# Designing a minibinder against halocyanin

The target is halocyanin from Halobacteria, possibly a single domain of the protein.

Target sequence: MGNNYFDPIGLHVDPGTTVRFEIAAGAHSATAYENRIPSDASAFDSGVISSGAFKHTFEEPGTYDYYCIPHRSVGMVGRTVVGNPGGPVEESPIPDGDVPESDAIVEQGAIAYGSSTGGDGNSDGGMMGVPGWGLARG

Starting binder sequence: QWNEPGYKIEPLPDGRKLGLFLFHRDTKDGKSYDYRVTVFIFDKNNKALESYVFDFTAPKDFAKNHKFYFDYKTGKLLIKQ

A model of the two together, with the target as the first chain:
């Protein structure tokens, strides 16, 4: 319970970086919003998996938003900025939750879940959790 | 405004796995919850092949007082005290 998040929730990588999404708890997907990735980028979708890892190599610069299919309704979303921010994502807020601003992600390199949102009323337990997805640069 | 109070992932006799995820939110009048149960059937490689969704409204203590099961042979959600 309370593990329905990507950690880091915001990640900055160089173009060509492979990011490993590893299930740490529960079952989840990493699924790109088709209209919230750079125009020339390939949409990705791990499908819902119950263990193991999903790898995606981010080639096209810009900002990518993604969600977890079973947990979209509870706001399980994440953001990766490749190189510099850009693309359709910058024109409107993410629809299903909250992610850090793209510029903050670039500045900090990685933003842990719960650090940028300050907690939504009940996020005082945010330091206890094992994320649904752990992300690492490969 | 959904919340997920619980989930379970269990092996099936045929080597697949079942994931059952329970969600709830307040009804508009605040007296009950809308409940949503999402079920996934995972293959031997831990990838979901099928999904099911069940929605119902019930008292806020309903999930606390009941156990939820999915019969993968019939596609039905079973709710037991």
């Amino acid at each position: 319970m309370g593990n329905n998040y990507f950690d880091p929730i915001g990640l900055h990588v160089d173009p060509g970086t492979t990011v490993r999404f590893e299930i740490a708890a529960g079952a989840h997907s990493a699924t790109a919003y088709e209209n919230r990735i750079p125009s020339d980028a390939s949409a990705f979708d791990s499908g819902v998996i119950s263990s193991g890892a999903f790898k995606h190599t981010f080639e096209e610069p810009g900002t990518y938003d993604y969600y977890c299919i079973p947990h979209r309704s509870v706001g399980m979303v994440g953001r990766t900025v490749v190189g510099n921010p850009g693309g359709p994502v910058e024109e409107s807020p993410i629809p299903d939750g909250d992610v850090p601003e793209s510029d903050a992600i670039v500045e900090q390199g990685a933003i842990a879940y719960g650090s940028s949102t300050g907690g939504d009323g009940n996020s005082d337990g945010g330091m206890m959790g094992v994320p649904g997805w752990g992300l690492a640069r490969g | 405004q959904w919340n997920e109070p619980g989930y379970k992932i269990e092996p099936l006799p045929d080597g697949r796995k079942l994931g059952l995820f329970l969600f709830h939110r307040d009804t508009k009048d605040g007296k009950s919850y809308d409940y949503r149960v999402t079920v996934f059937i995972f293959d031997k490689n831990n990838k979901a092949l099928e999904s099911y969704v069940f929605d119902f409204t019930a008292p806020k203590d309903f999930a606390k007082n009941h156990k939820f099961y999915f019969d993968y042979k019939t596609g039905k959600l079973l709710i037991k005290q």

All structures and outcomes described here are computed predictions, and none has been checked in the laboratory.

## The binder's sheet over target H71 and P70

The first design, W2F/E4Y/F23K, is computed to be highly unfavorable. In the starting binder, loop residue W2 rests on target S73, E4 on strand 1 hydrogen-bonds to target N4 and H71, and F23 on strand 2 lies against target H71 and V74. The variant has no reliable binding pose, so its contacts cannot be read. Losing a carboxylate and putting a charge in place of a packed ring are both plausible causes, but their effects cannot be separated.

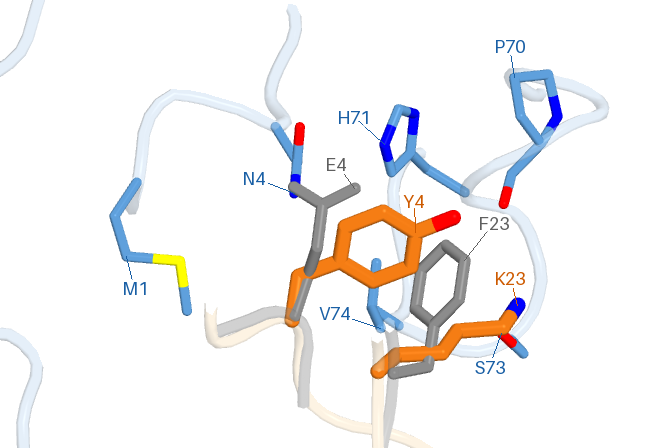
Binder substitutions E4Y and F23K, laid onto the earlier pose near target N4, P70, H71 and V74, with old side chains in gray, new ones in orange and target residues in blue. These views use one predicted model apiece and draw its polar contacts as dashes; the text follows the consensus of the predictions, so the two can differ.

With F23A/F40Y/N46D, the modelled interface also deteriorates severely, and no dependable pose emerges. Alanine removes the ring at binder position 23. Tyrosine adds a hydroxyl to F40, which packs from strand 3 onto target V48 and P70. Aspartate replaces the amide of N46, a binder loop residue that hydrogen-bonds to target S50 and S51. Any of these could contribute, and the starting binder remains the parent sequence.

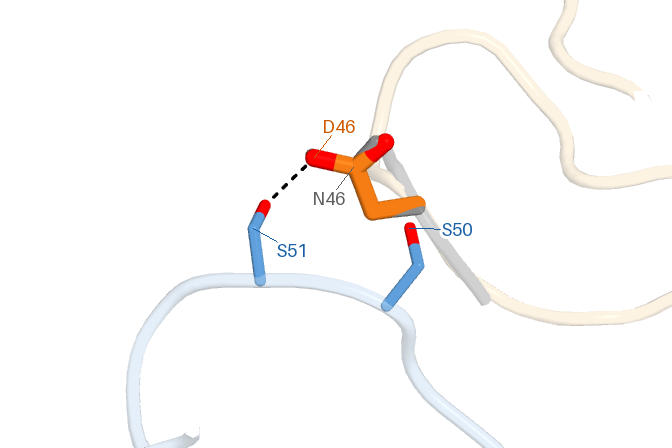
Binder substitution N46D beside target S50 and S51.

F40M on its own is predicted to destabilize the complex. The methionine keeps the contact with target P70 but exchanges V48 for I69, and the binder shifts. Binder W2 moves from target S73 to V74, Y7 gains A27 and F21 gains P70. Meanwhile Y7 loses its hydrogen bond to the backbone of target G26, and binder I9 leaves that glycine. A flexible side chain may cover this nonpolar patch less well than a rigid ring does.

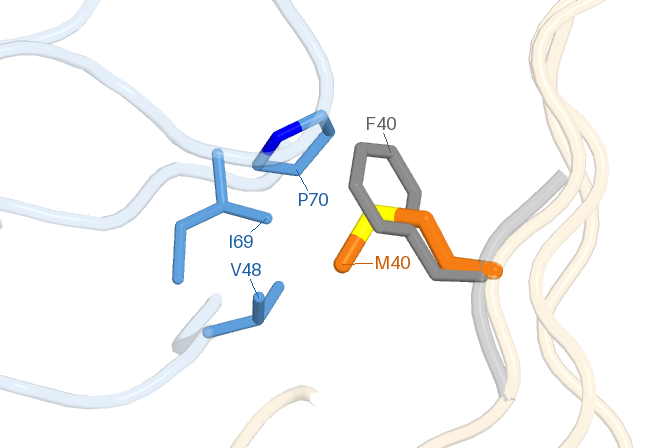
Binder substitution F40M near target V48, I69 and P70, with the old binder laid onto the new pose.

F40L/F42Y/K47R is inferior to the parent sequence by the score. L40 sits on target I69 and P70 as methionine did, and the same contacts are gained and lost elsewhere. Binder F42, on strand 3, spans target A27, V48, I49 and S50, whereas Y42 reaches only V48. In the following loop, R47 gives up the lysine's packing on target I49 and forms a salt bridge with target E34. The resemblance to F40M suggests that the ring at position 40 matters, although this design does not isolate it.

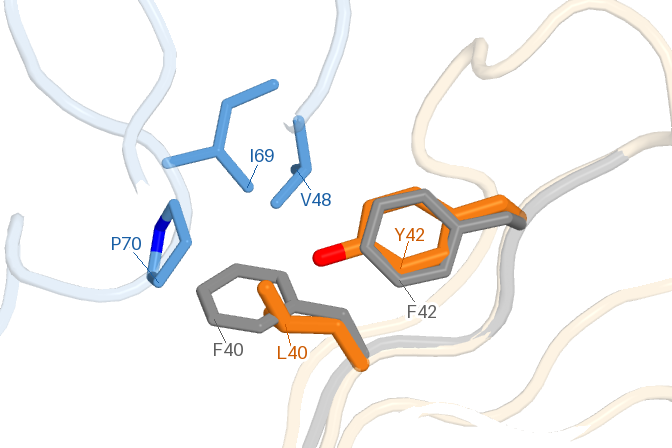
Binder substitutions F42Y and F40L near target V48, I69 and P70, with the old binder laid onto the new pose.

## Strand 1 and the target's N4, H71 and V74

N3Q is predicted to be helpful. Binder position 3, on strand 1, only grazes target V74, whether it holds asparagine or the longer glutamine. The contacts therefore do not explain the gain. Q3 is carried forward in the new parent sequence.

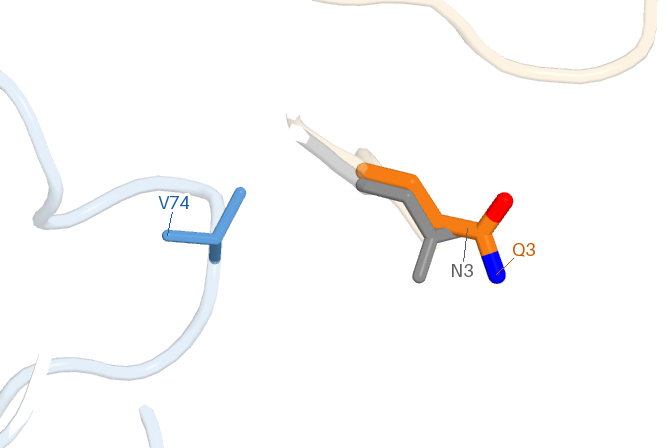
Binder substitution N3Q beside target V74.

E4Q/F23E is predicted to be very harmful, leaving the binder without a well-defined pose. Glutamine retains the shape of binder E4 but removes the charge from the group that bonds to target N4 and H71. Glutamate at position 23 puts a charge where a ring covered target H71 and V74, which would probably be costly to bury. Either substitution might be enough.

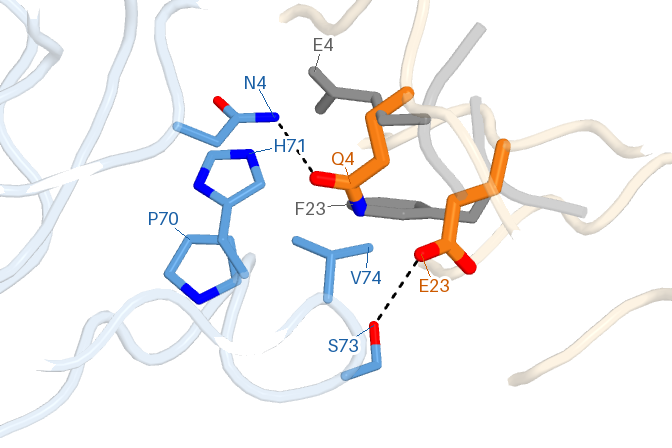
Binder substitutions E4Q and F23E among target N4, P70, H71, S73 and V74.

W2N/F23L is far inferior by the score, and again the model cannot place the binder with confidence. Leucine keeps position 23 nonpolar but lacks the flat face that phenylalanine offers to target H71 and V74. Asparagine removes the large ring that rests on target S73. Suspicion of position 23 grows, though each substitution there has come with other changes.

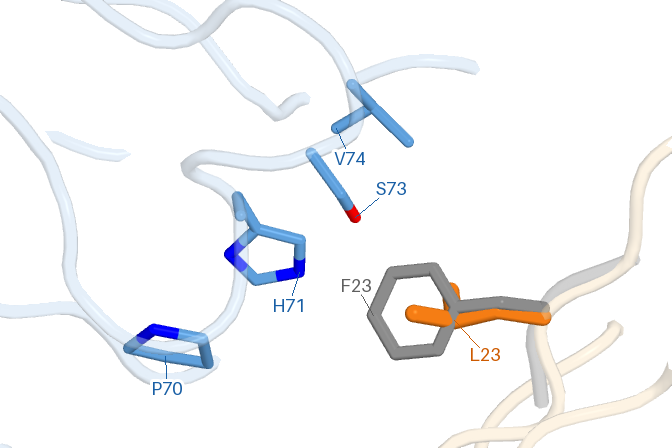
Binder substitution F23L, laid onto the earlier pose near target P70, H71, S73 and V74.

The single substitution P5V is computed to be unfavorable. Neither residue makes a lasting target contact from this strand 1 position, yet the pose moves. Binder W2 trades target S73 for V74, Y7 gains A27 and F21 gains P70, while I9 leaves G26 and binder K17 loses its hydrogen bond to target S50. The effect is presumably indirect, since replacing proline changes the backbone's freedom right beside E4.

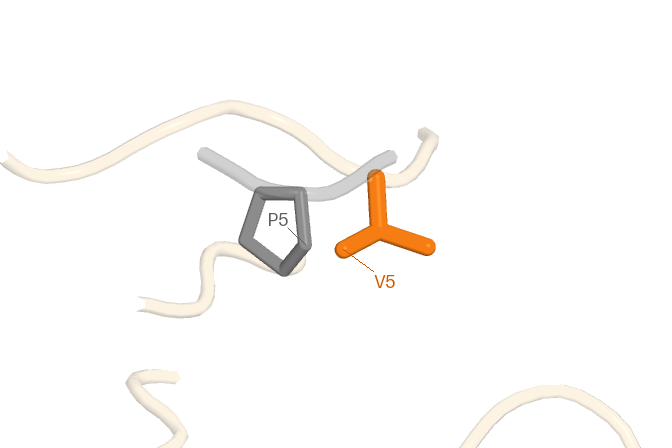
Binder substitution P5V, with no target residue close enough to be drawn.

E4L is predicted to destabilize the complex greatly. Leucine cannot make the glutamate's hydrogen bonds to target N4 and H71, and no trustworthy pose remains. This design isolates binder position 4 and suggests that nonpolar bulk cannot replace those polar contacts.

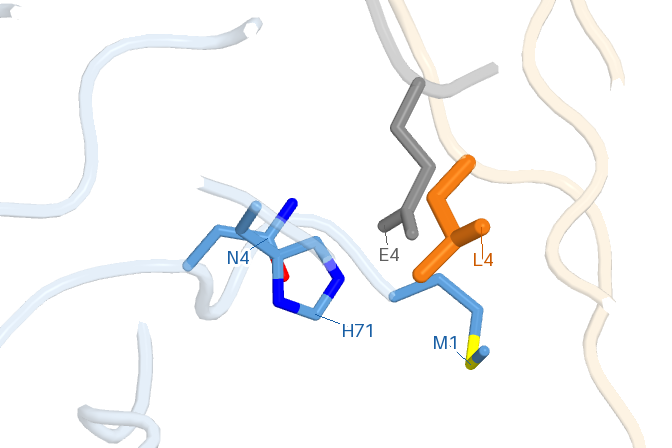
Binder substitution E4L near target M1, N4 and H71.

The modelled interface likewise deteriorates drastically with E4R, which yields no settled pose. Arginine is polar, but it is longer, positively charged and a hydrogen-bond donor. Together with the leucine result, this suggests that target N4 and H71 call for an acceptor, and the parent sequence keeps its glutamate.

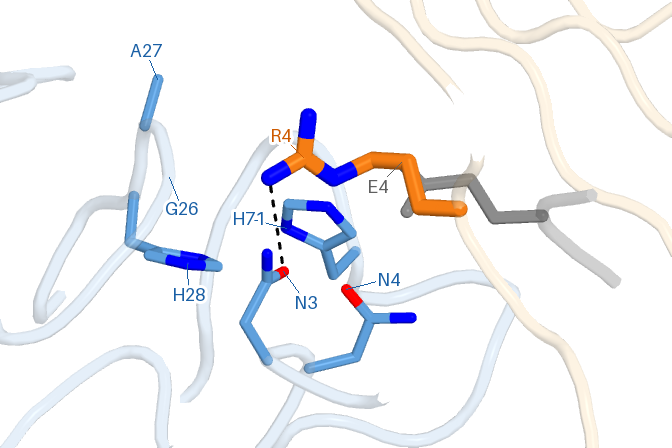
Binder substitution E4R near target N4, G26, A27, H28 and H71.

## Strand 3 and the target's V48, I69 and S73

P5V/F42L is superior to the parent sequence by the score. V5 still has no regular contact with the target, and L42 touches only target V48, where phenylalanine also reached A27, I49 and S50. The binder shifts, losing the contacts of W2 with target S73, I9 with G26 and K17 with S50. In return, binder E4 packs against target H71, Y7 against A27 and F21 against P70.

Because P5V alone is unfavorable on the same parent sequence, F42L makes the difference in this background, though its effect without V5 is unknown. The smaller side chain may let the sheet settle more closely around target H71. Both substitutions are carried forward.

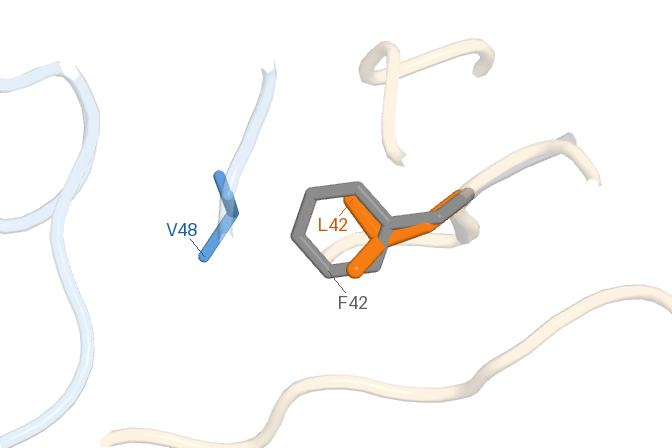
Binder substitution F42L beside target V48, with the old binder laid onto the new pose.

T38S is predicted to be harmful. Binder T38, on strand 3, has no persistent target contact, and serine only brushes target S73. That small difference does not account for the result. Threonine generally favors strands more than serine does, so the cost may lie within the binder.

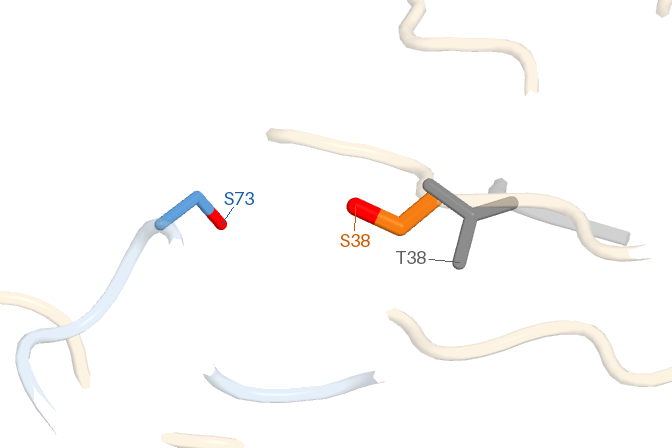
Binder substitution T38S beside target S73.

D26P/A48L is predicted to be harmless, but it brings no clear gain. Binder position 26, on strand 2, stays out of contact with the target. In the current pose, binder A48 has no stable contact either, while the longer leucine reaches target I69. Binder K47 gains target S46, but E4 loses its packing against H71. These changes may offset one another, and the parent sequence stays as it is.

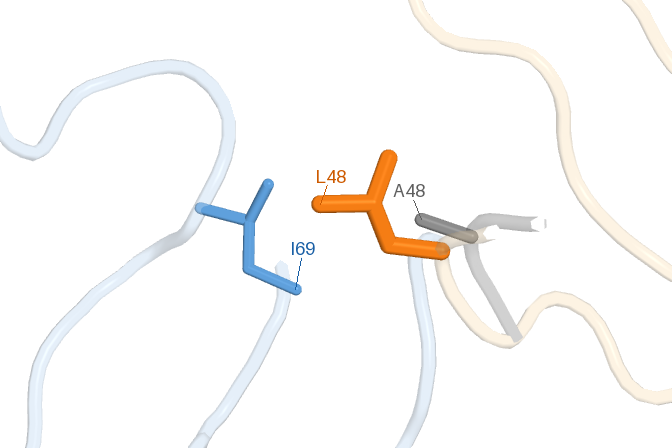
Binder substitution A48L beside target I69.

R36K leaves the modelled interface about as good as before. Both side chains are positively charged, and neither engages the target consistently from this strand 3 position, which fits a neutral result. R36 is retained.

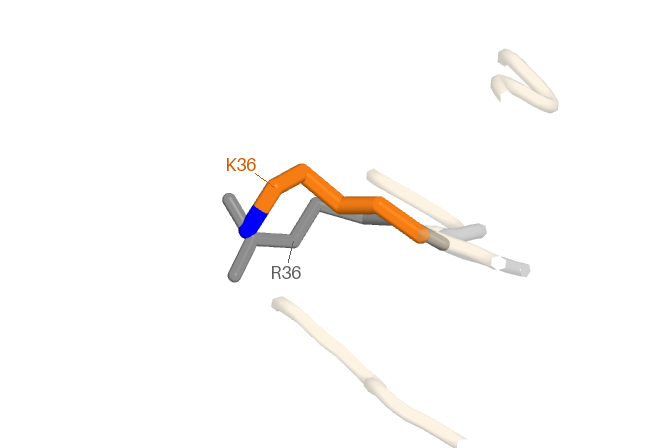
Binder substitution R36K, with no target residue near enough to be drawn.

W2L/T38S/A48L is predicted to stabilize the complex. Binder W2 by now only skims target V74, and L2 lightly touches S73 and V74. S38 makes no lasting contact, while L48 again packs against target I69, a natural pairing of aliphatic side chains. It is tempting to credit that contact, but A48L gave no gain alongside D26P, T38S alone was harmful, and W2L is never tried alone. The gain belongs to the combination, which becomes the parent sequence.

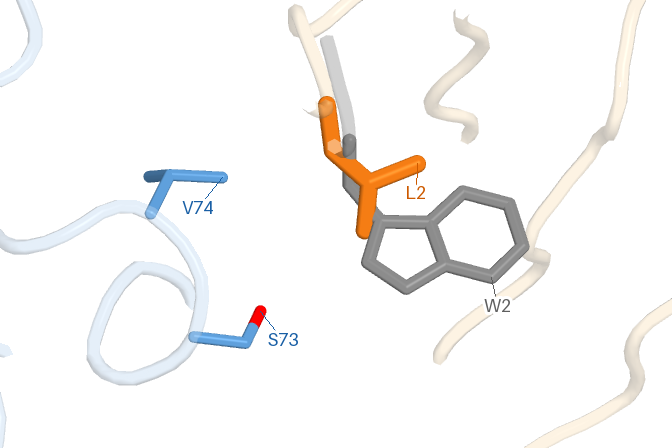
Binder substitution W2L near target S73 and V74.

## The target's D45 and G26 loops and the central sheet

K47E is computed to be strongly unfavorable. In the parent sequence, binder K47 lies along target D45, S46 and G47, whereas glutamate keeps only a glancing contact with D45 and G47. Repulsion from the target's aspartate is a likely reason. The salt bridge that R47 made earlier with target E34 also points to acidic surroundings for this loop.

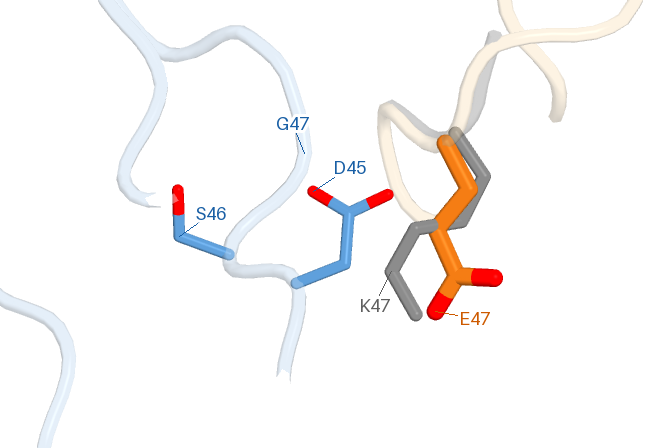
Binder substitution K47E beside target D45, S46 and G47.

With Y7N, the modelled interface deteriorates sharply. The tyrosine on strand 1 covers target G26 and A27, small residues that let a ring approach the backbone, and asparagine holds on to neither. The pose shifts so that binder L2 packs against target V74, and binder R36 and S38 hydrogen-bond to target S73. At the same time, binder E4 loses its packing on target H71, F21 leaves A27 and N46 leaves I49. The new hydrogen bonds evidently do not make up for the lost packing.

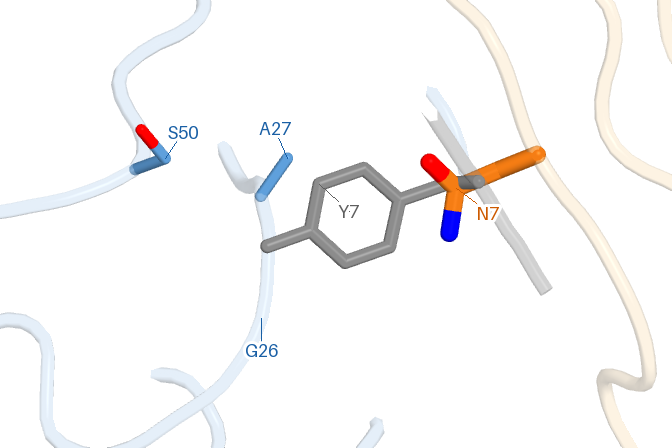
Binder substitution Y7N near target G26, A27 and S50.

L2W/S38E/L42F is predicted to be very harmful. It restores two starting residues with little change in their own contacts: W2 remains at the fringe of target S73 and V74, and F42 touches V48 as leucine does. E38 brings a charge to the edge of target P70 and S73. The clearest losses are in the binder's loop, where N46 leaves target V48 and I49, and K47 leaves D45. The larger residue at 42 or the new charge at 38 could disturb the fit, but neither is isolated.

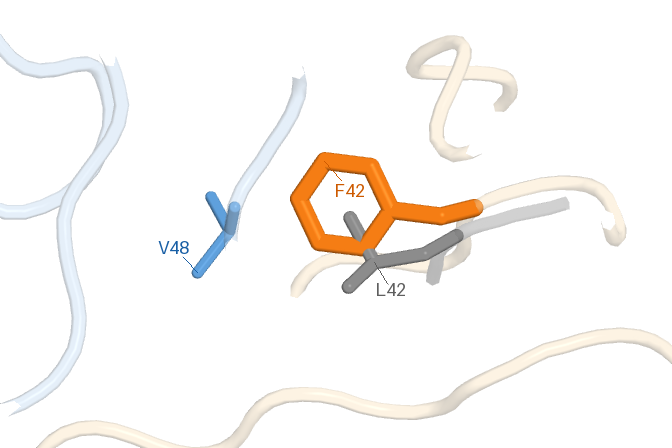
Binder substitution L42F beside target V48.

L2D/F21L/F23L is computed to be deeply unfavorable and has no credible pose. In the parent sequence, binder F21 covers target A27, P70 and H71, and its strand 2 neighbor F23 covers H71 and V74. Two leucines probably cannot reproduce that broad aromatic surface. The charge introduced at binder position 2, near target S73 and V74, may also contribute.

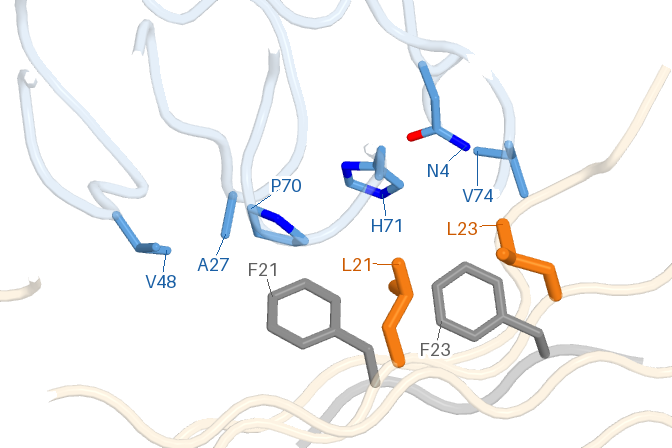
Binder substitutions F23L and F21L near target N4, A27, V48, P70, H71 and V74.

## The resulting interface

The best design carries W2L/N3Q/P5V/T38S/F42L/A48L. It is far superior to the starting binder by the score, and its interface is predicted with confidence.

Best binder sequence: QLQEVGYKIEPLPDGRKLGLFLFHRDTKDGKSYDYRVSVFILDKNNKLLESYVFDFTAPKDFAKNHKFYFDYKTGKLLIKQ

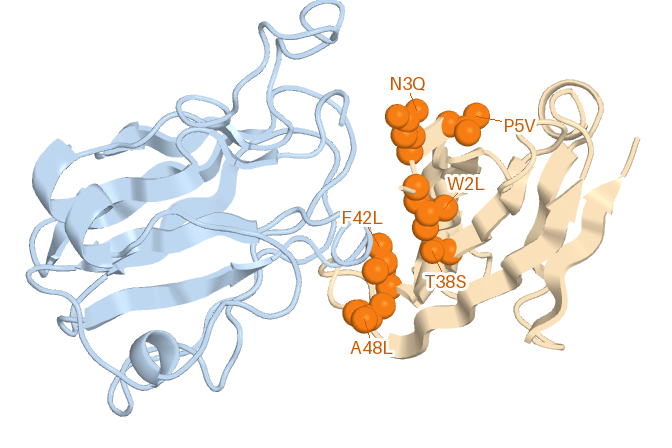
The whole final complex, with the target in pale blue, the binder in pale orange and side chains that differ from the start as orange spheres.

The predictions favor a binder that surrounds target H71 with a carboxylate and aromatic rings. Binder E4 hydrogen-bonds to target N4 and H71, and neither leucine nor arginine can stand in for it. Binder F21 and F23 cover H71 along with target A27, P70 and V74. Every design that changes them loses its pose, although none changes either residue alone. On the flanks, single substitutions support keeping the ring of Y7 over target G26 and A27, and the ring of F40, which ends up on target I69 and P70.

Along the target segment from D45 to I49, the models favor binder L42 against V48, at least when paired with V5. Binder N46 lies along target G47 to I49 and makes a backbone hydrogen bond with V48, while K47 supplies a positive side chain beside target D45. Binder L48 adds nonpolar contact with target I69, with a benefit seen only in combination. Binder positions 2, 3, 5 and 38 have little direct contact and are best judged in the context of the whole sequence.

The changes to avoid, by these predictions, are removing the carboxylate at binder position 4, placing an acid at position 47, and replacing the rings at 7, 21, 23 and 40 with smaller, more flexible or charged side chains.